Designing a nanobody against Immunity protein 50

The target is Immunity protein 50 of a polymorphic toxin system.

Target sequence: MTLSMEQVSKVSEAFHRFEDGLIISFEFFYLPNEPLAAQVIFHARDHRIKGNVWKKVKVIVGAVEELSAKIKGNQFNSICSGVRILKFDDVWCVEIDGNYDMDADPTSLAQIREDGELYIIGRQIKILEIED

Starting nanobody, numbered sequentially along its chain: QVQLVESGGGLAKPGGSLRLSCVATGTTIKNQDMGWYRQAPGKDRELVAEIIVLDLENYADSVKGRFTISRDDAKNAVYLQMSDLKSEDTAVYYCNIESWSDTPRYFDETDYWGQGTRVTVSS

The two are predicted to dock like this:
Amino acid sequence: MTLSMEQVSKVSEAFHRFEDGLIISFEFFYLPNEPLAAQVIFHARDHRIKGNVWKKVKVIVGAVEELSAKIKGNQFNSICSGVRILKFDDVWCVEIDGNYDMDADPTSLAQIREDGELYIIGRQIKILEIED
Amino acid sequence: QVQLVESGGGLAKPGGSLRLSCVATGTTIKNQDMGWYRQAPGKDRELVAEIIVLDLENYADSVKGRFTISRDDAKNAVYLQMSDLKSEDTAVYYCNIESWSDTPRYFDETDYWGQGTRVTVSS
């Protein structure tokens, strides 16, 4: 179940990049005999459905090569500039709420490393809808 | 033991319709990625249609507007409604589930395949 970029883009469009949504959790795991994994849970509006319907979406990154999280305890957990799920060659990046020049998507991992504060870089990605 | 049983294949005329069914046992299809693939003689197996997370649907360009995938969680089944059939749709059609454990922190997915159902569109 490795998603294609097209499938990932459809999820992102359905939720408008999770803008105005909430970060529920950011976790990483050192599991026995497994590569490093990480996950994020978003709670956001599904814009495909009339009437302000919110869903919880879990994004899991496997074979994590790098992650960064700079979080201050007094920050609200809202997503303002959006979540970017991007693929560079064979590597996925989940970048959360970063601000880049002209509000454009970053074009390289180097840009994400320089300007991003909350991101996960890895070789596998999985997206699930979860319930309460 | 996960099993997929396809049905609904057969002989059709160009412009005709068929409805393929795939019933799963040994797992629930809820929150699983489901797909229909096909393999024509002498060709590689290709994706026809899939329904993935959040019931998002993807279709091969060759079937867009003619085929519709759907799921019924209560019947534990996935369907492919085929309309406006063409001779190039002749193939063996396979149902696929990409099953994930209830422990989603693991990348321990397993692909399951049915035995296939033959569709023949005679010109």

Every structure and binding outcome here is predicted by computer, not measured.

Round 1. What happens when the binder's CDR2 loop takes E50->Q, V53->S and L56->V?

Prediction: modelled affinity rises, and this design becomes the reference, the best so far. The starting nanobody has no reliable placement to compare contacts with. Now Q50 rests on target M1 and hydrogen-bonds to Q7, S53 lies against target L128 and hydrogen-bonds to the E129 backbone, and V56 meets target Q7 and K10. No single swap can claim the gain.

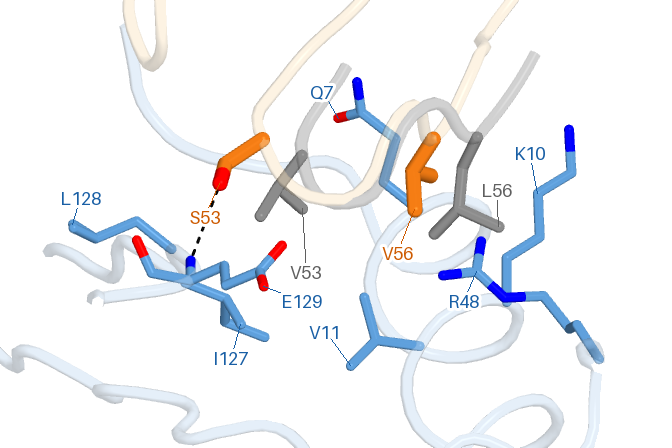
L56->V and V53->S, with old side chains gray, new ones orange, and target residues including Q7, K10, L128 and E129 blue. Each close-up shows one of several predicted models, with close polar atoms joined by dashes; the text goes by what most predictions agree on, which may be fewer bonds.

Round 2. What does a negative charge in CDR2, N58->D, do?

Prediction: computed affinity rises sharply, and D58 joins the reference. Where asparagine only leans on target Q7, aspartate also touches E6 and hydrogen-bonds to S4. Binder Q50 and V56 gain hydrogen bonds too, although binder K64 loses its salt bridge to target E6. A carboxylate is a good acceptor for a serine hydroxyl, which may help seat the loop.

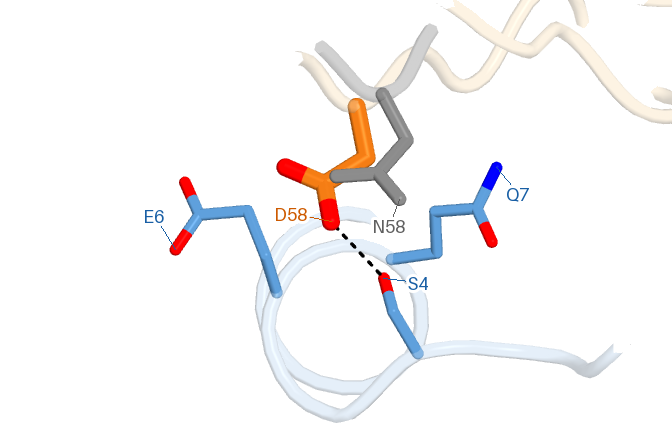
N58->D beside target S4, E6 and Q7.

Round 3. How does the design respond to D33->S in CDR1, S53->T in CDR2 and P104->G in CDR3?

Prediction: expected affinity falls steeply, so the reference stands. Position 33 gives up target M1 and a salt bridge to K126. Glycine loses proline's packing against target F29 and L31, and T53 bonds to the backbone of target I127 instead of E129. The whole binder shifts, and the blame cannot be apportioned.

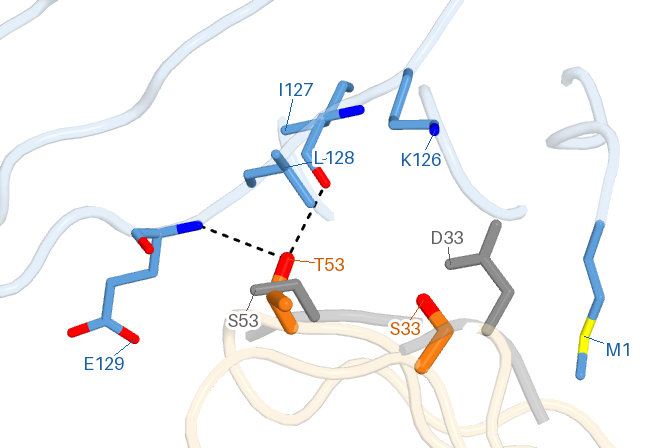
S53->T and D33->S with target M1, K126, I127, L128 and E129.

Round 4. What follows from R105->H in CDR3?

Prediction: modelled affinity holds about level, and the reference keeps arginine. Both side chains lie against target L31, and histidine replaces the salt bridge to target E34 with a hydrogen bond and packing. A full positive charge seems dispensable here.

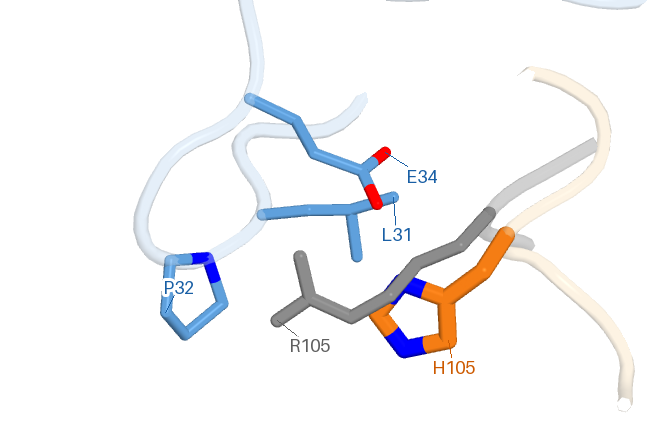
R105->H near target L31, P32 and E34.

Round 5. What about exchanging one hydrophobic CDR3 residue for another, F107->I?

Prediction: there is a large fall in computed affinity, and the swap is dropped. Phenylalanine spreads across target I60, V61, G62, Q124, I125 and K126, all in strands. Isoleucine reaches only I60. A short, branched side chain probably cannot cover this surface as a flat ring does.

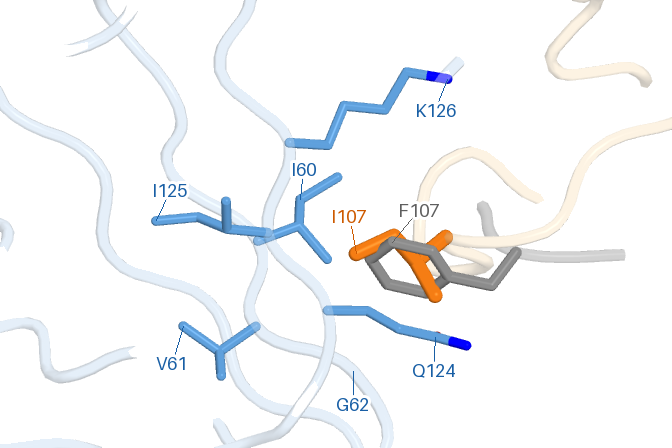
F107->I with target I60 to G62 and Q124 to K126.

Round 6. Where do S53->K in CDR2, and E98->D and R105->G in CDR3, take the design?

Prediction: modelled affinity falls far below the reference. K53 stays on target L128 but lacks serine's backbone hydrogen bond. G105 forfeits the salt bridge to target E34 and only grazes L31. D98 preserves the contacts with target M1, making the other swaps likelier suspects, though none is isolated. Binder D33 also loses its bridge to target K126.

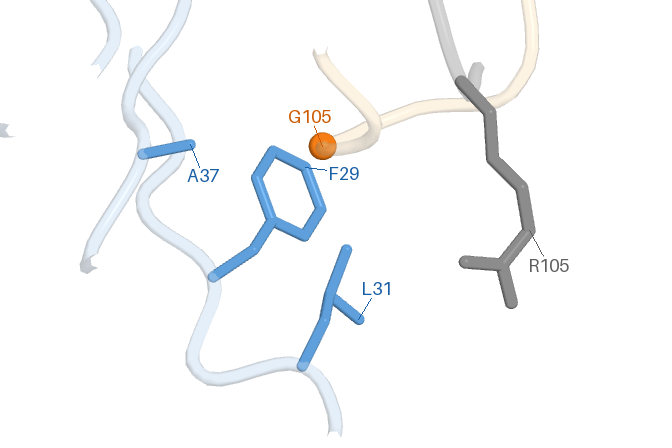
R105->G near target F29, L31 and A37, with the old binder overlaid on the new pose.

Round 7. Suppose CDR2 takes Q50->S, S53->L and V56->L: what then?

Prediction: expected affinity falls heavily, and none is kept. In the reference, these positions hold the target's N-terminus, the helix around Q7 and the strand at L128 and E129. The variant has no dependable bound arrangement, so contacts cannot tell us which swap is responsible.

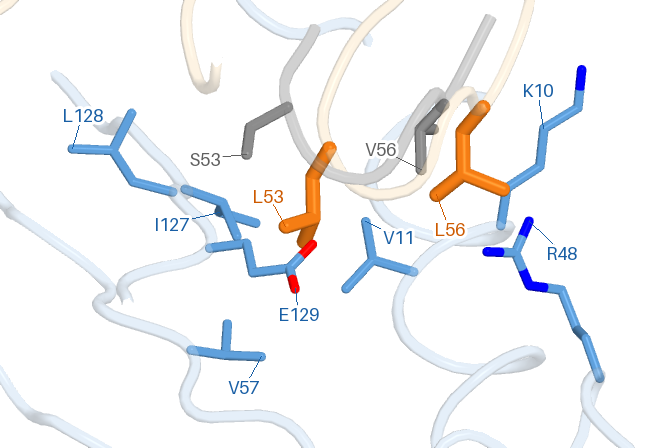
V56->L and S53->L with target K10, V11, L128 and E129.

Round 8. What is the effect of Y106->S in CDR3?

Prediction: computed affinity falls a long way, so tyrosine stays. Y106 hydrogen-bonds to target K58 and nestles among K58, I60, K126 and L128. Serine merely brushes I60, and neighbouring binder R105 loses its salt bridge to target E34. A hydroxyl apparently achieves little without the ring's reach and surface.

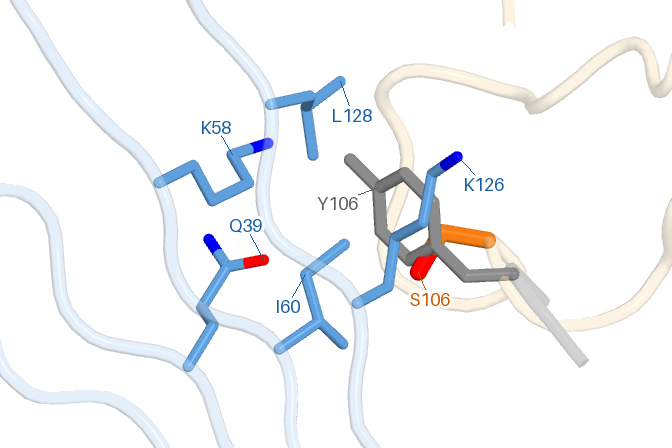
Y106->S with target K58, I60, K126 and L128.

Round 9. How do D33->Q in CDR1 and F107->W and E109->R in CDR3 fare together?

Prediction: modelled affinity falls sharply, leaving the reference unchanged. Binder D33 and E109 each form a salt bridge with target K126, and neither replacement does. Tryptophan covers part of phenylalanine's patch but misses target I125 and K126. Every swap takes something from that lysine, a plausible shared cause.

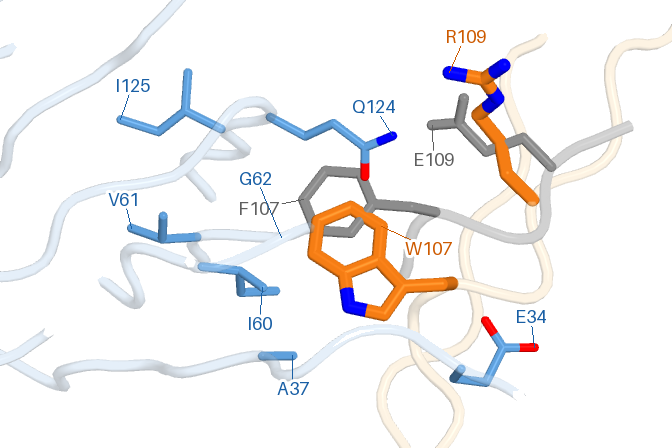
F107->W and E109->R with target I60, V61, G62, Q124 and I125.

Round 10. What comes of Q50->S and E57->T in CDR2, with R105->H in CDR3?

Prediction: expected affinity rises, and all three enter the reference. S50 keeps the hydrogen bond to target Q7 while releasing M1 and T2. T57 retains its backbone bond to target K10 and adds a side-chain hydrogen bond to it. H105 again trades the salt bridge with target E34 for a hydrogen bond. Since histidine alone changes little, the new K10 bond is a tempting explanation, but T57 is not tested separately. Evidently S50, also present in round 7, can be accommodated.

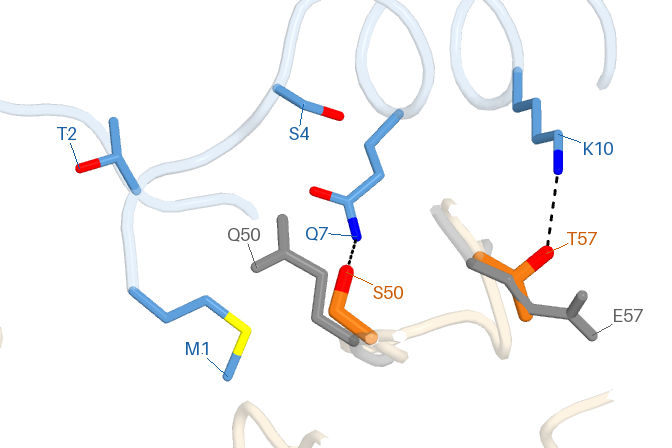
Q50->S and E57->T with target M1, T2, Q7 and K10.

Round 11. What if K30->I in CDR1 accompanies F107->Y and E109->K in CDR3?

Prediction: a steep fall in computed affinity rules the set out. Salt bridges vanish between binder K30 and target E131, and between binder E109 and target K126. Y107 leaves the strand patch for target E34, P35 and the A63 backbone. Both the lost charge pairs and the displaced ring may contribute.

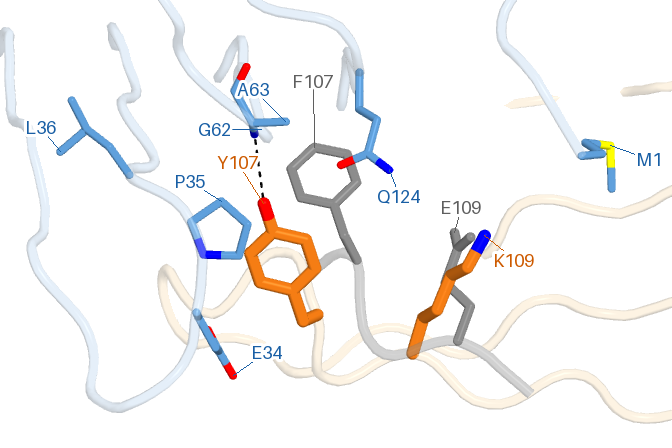
F107->Y and E109->K with target E34, P35, A63 and Q124.

Round 12. How does I51->L in CDR2 combine with P104->Y and Y106->P in CDR3?

Prediction: modelled affinity is essentially unchanged, and the reference is retained. Position 51 scarcely reaches target Q7 either way. Y104 exchanges target L31 for F29 and Q39. P106 still sits on target I60 and K126 but loses the hydrogen bond to K58, which binder T103 now engages. That compensation may explain why tyrosine can go here but not in round 8.

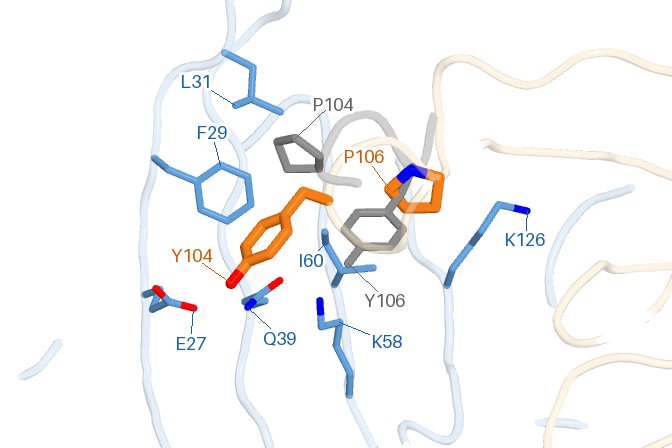
Y106->P and P104->Y with target F29, Q39, K58, I60 and K126.

Round 13. What does S53->L in CDR2 do by itself?

Prediction: expected affinity falls greatly, and serine remains. Leucine touches more of the target strand, from I127 to E129, yet cannot make serine's hydrogen bond to the E129 backbone. Binder N31 loses its bond to that backbone as well. The site seems to prefer a small polar partner to extra hydrophobic bulk.

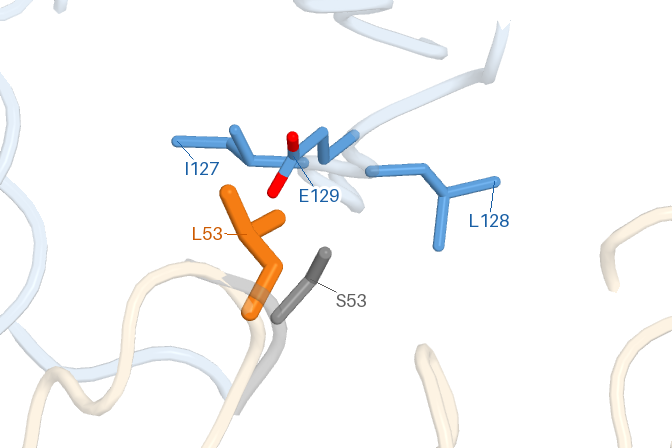
S53->L beside target I127, L128 and E129.

Round 14. What results from N31->R in CDR1 with H105->R and F107->L in CDR3?

Prediction: computed affinity falls by a wide margin, and the swaps are discarded. R31 exchanges a backbone hydrogen bond for salt bridges to target E129 and E131, while binder K30 loses its own to E131. R105 lets go of target E34 and hardly meets L31. L107 keeps only target I60, just as isoleucine does, suggesting that the missing ring matters again.

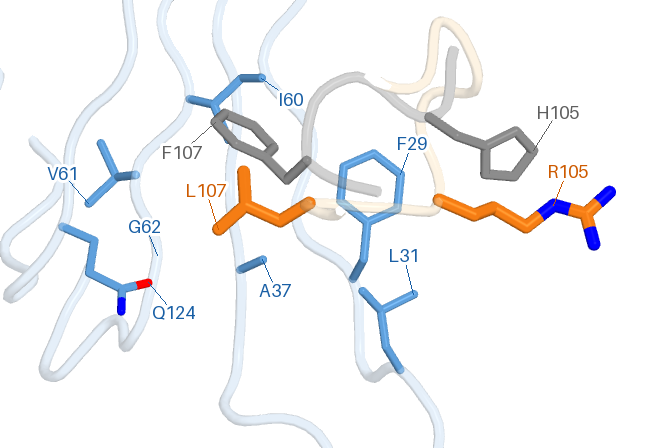
F107->L and H105->R near target L31, I60, G62 and Q124, with the old binder overlaid on the new pose.

Round 15. How does the binder take I52->N in CDR2?

Prediction: modelled affinity falls drastically, so I52 is kept. Isoleucine rests against target Q7, whereas the asparagine variant cannot be placed with confidence. So modest a contact does not explain so large a loss, though isoleucine might also support the loop's shape.

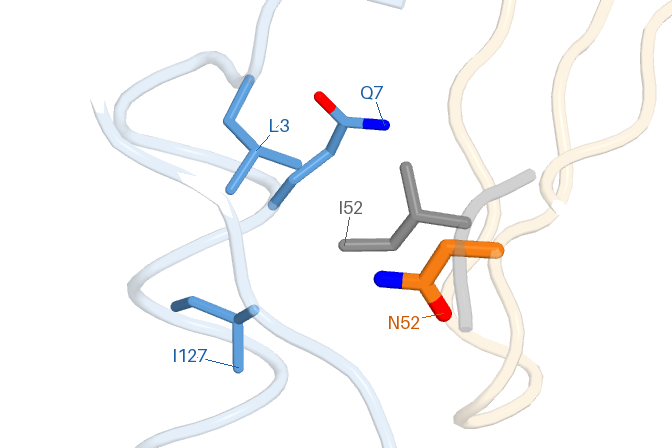
I52->N with target L3, Q7 and I127.

Round 16. What does adding a hydroxyl in CDR3, F107->Y, do on its own?

Prediction: expected affinity falls, though less than with isoleucine, and phenylalanine stays. Of the broad target patch under F107, tyrosine only skims Q124. Binder P104 loses target L31, and binder Y106 loses its hold on target K58 and K126. The hydroxyl probably does not fit where the ring normally lies, unsettling the loop.

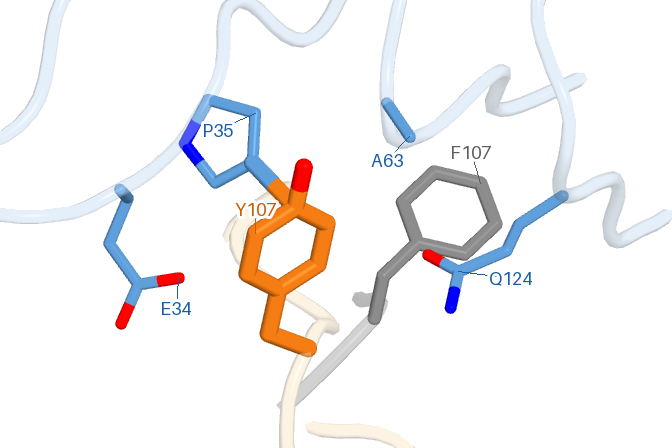
F107->Y near target E34, P35, A63 and Q124, with the old binder overlaid on the new pose.

The best design overall is that of round 10, carrying E50->S, V53->S, L56->V, E57->T, N58->D and R105->H. Its interface is confidently modelled, and its predicted affinity is far above that of the start.

Final sequence: QVQLVESGGGLAKPGGSLRLSCVATGTTIKNQDMGWYRQAPGKDRELVASIISLDVTDYADSVKGRFTISRDDAKNAVYLQMSDLKSEDTAVYYCNIESWSDTPHYFDETDYWGQGTRVTVSS

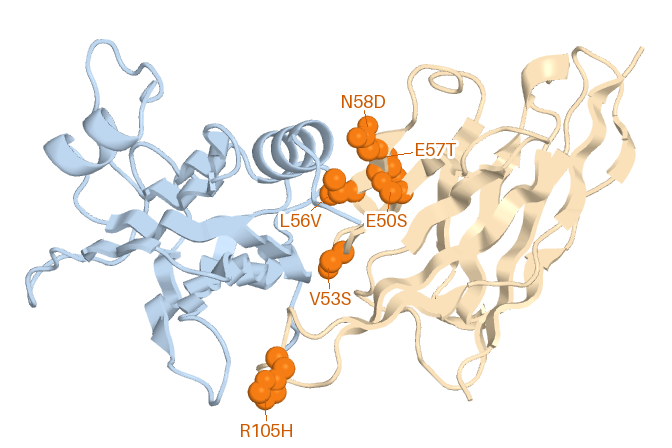
The final complex, with the target pale blue, the binder pale orange and side chains that differ from the start as orange spheres.

So what does this target want from a binder? On the target strands around I60 and K126, the predictions favor phenylalanine at binder 107: isoleucine and tyrosine each do worse alone, as do leucine and tryptophan in combinations. Beside it, binder 106 appears to need packing surface, from tyrosine or, with accompanying swaps, proline. At binder 105, either histidine or arginine can serve target L31 and E34.

In CDR2, the predictions favor aspartate at 58 facing target S4, serine at 53 bonding to the target E129 backbone, and isoleucine at 52. Compact S50, V56 and T57 suit the target helix at Q7 and K10, although they are tested only in groups. The same caution applies to keeping acidic binder D33 and E109 around target K126, and basic binder K30 opposite target E131. The predictions argue against removing those charge pairs, adding bulk at binder 53, putting asparagine at 52 or serine at 106, and altering the ring at 107.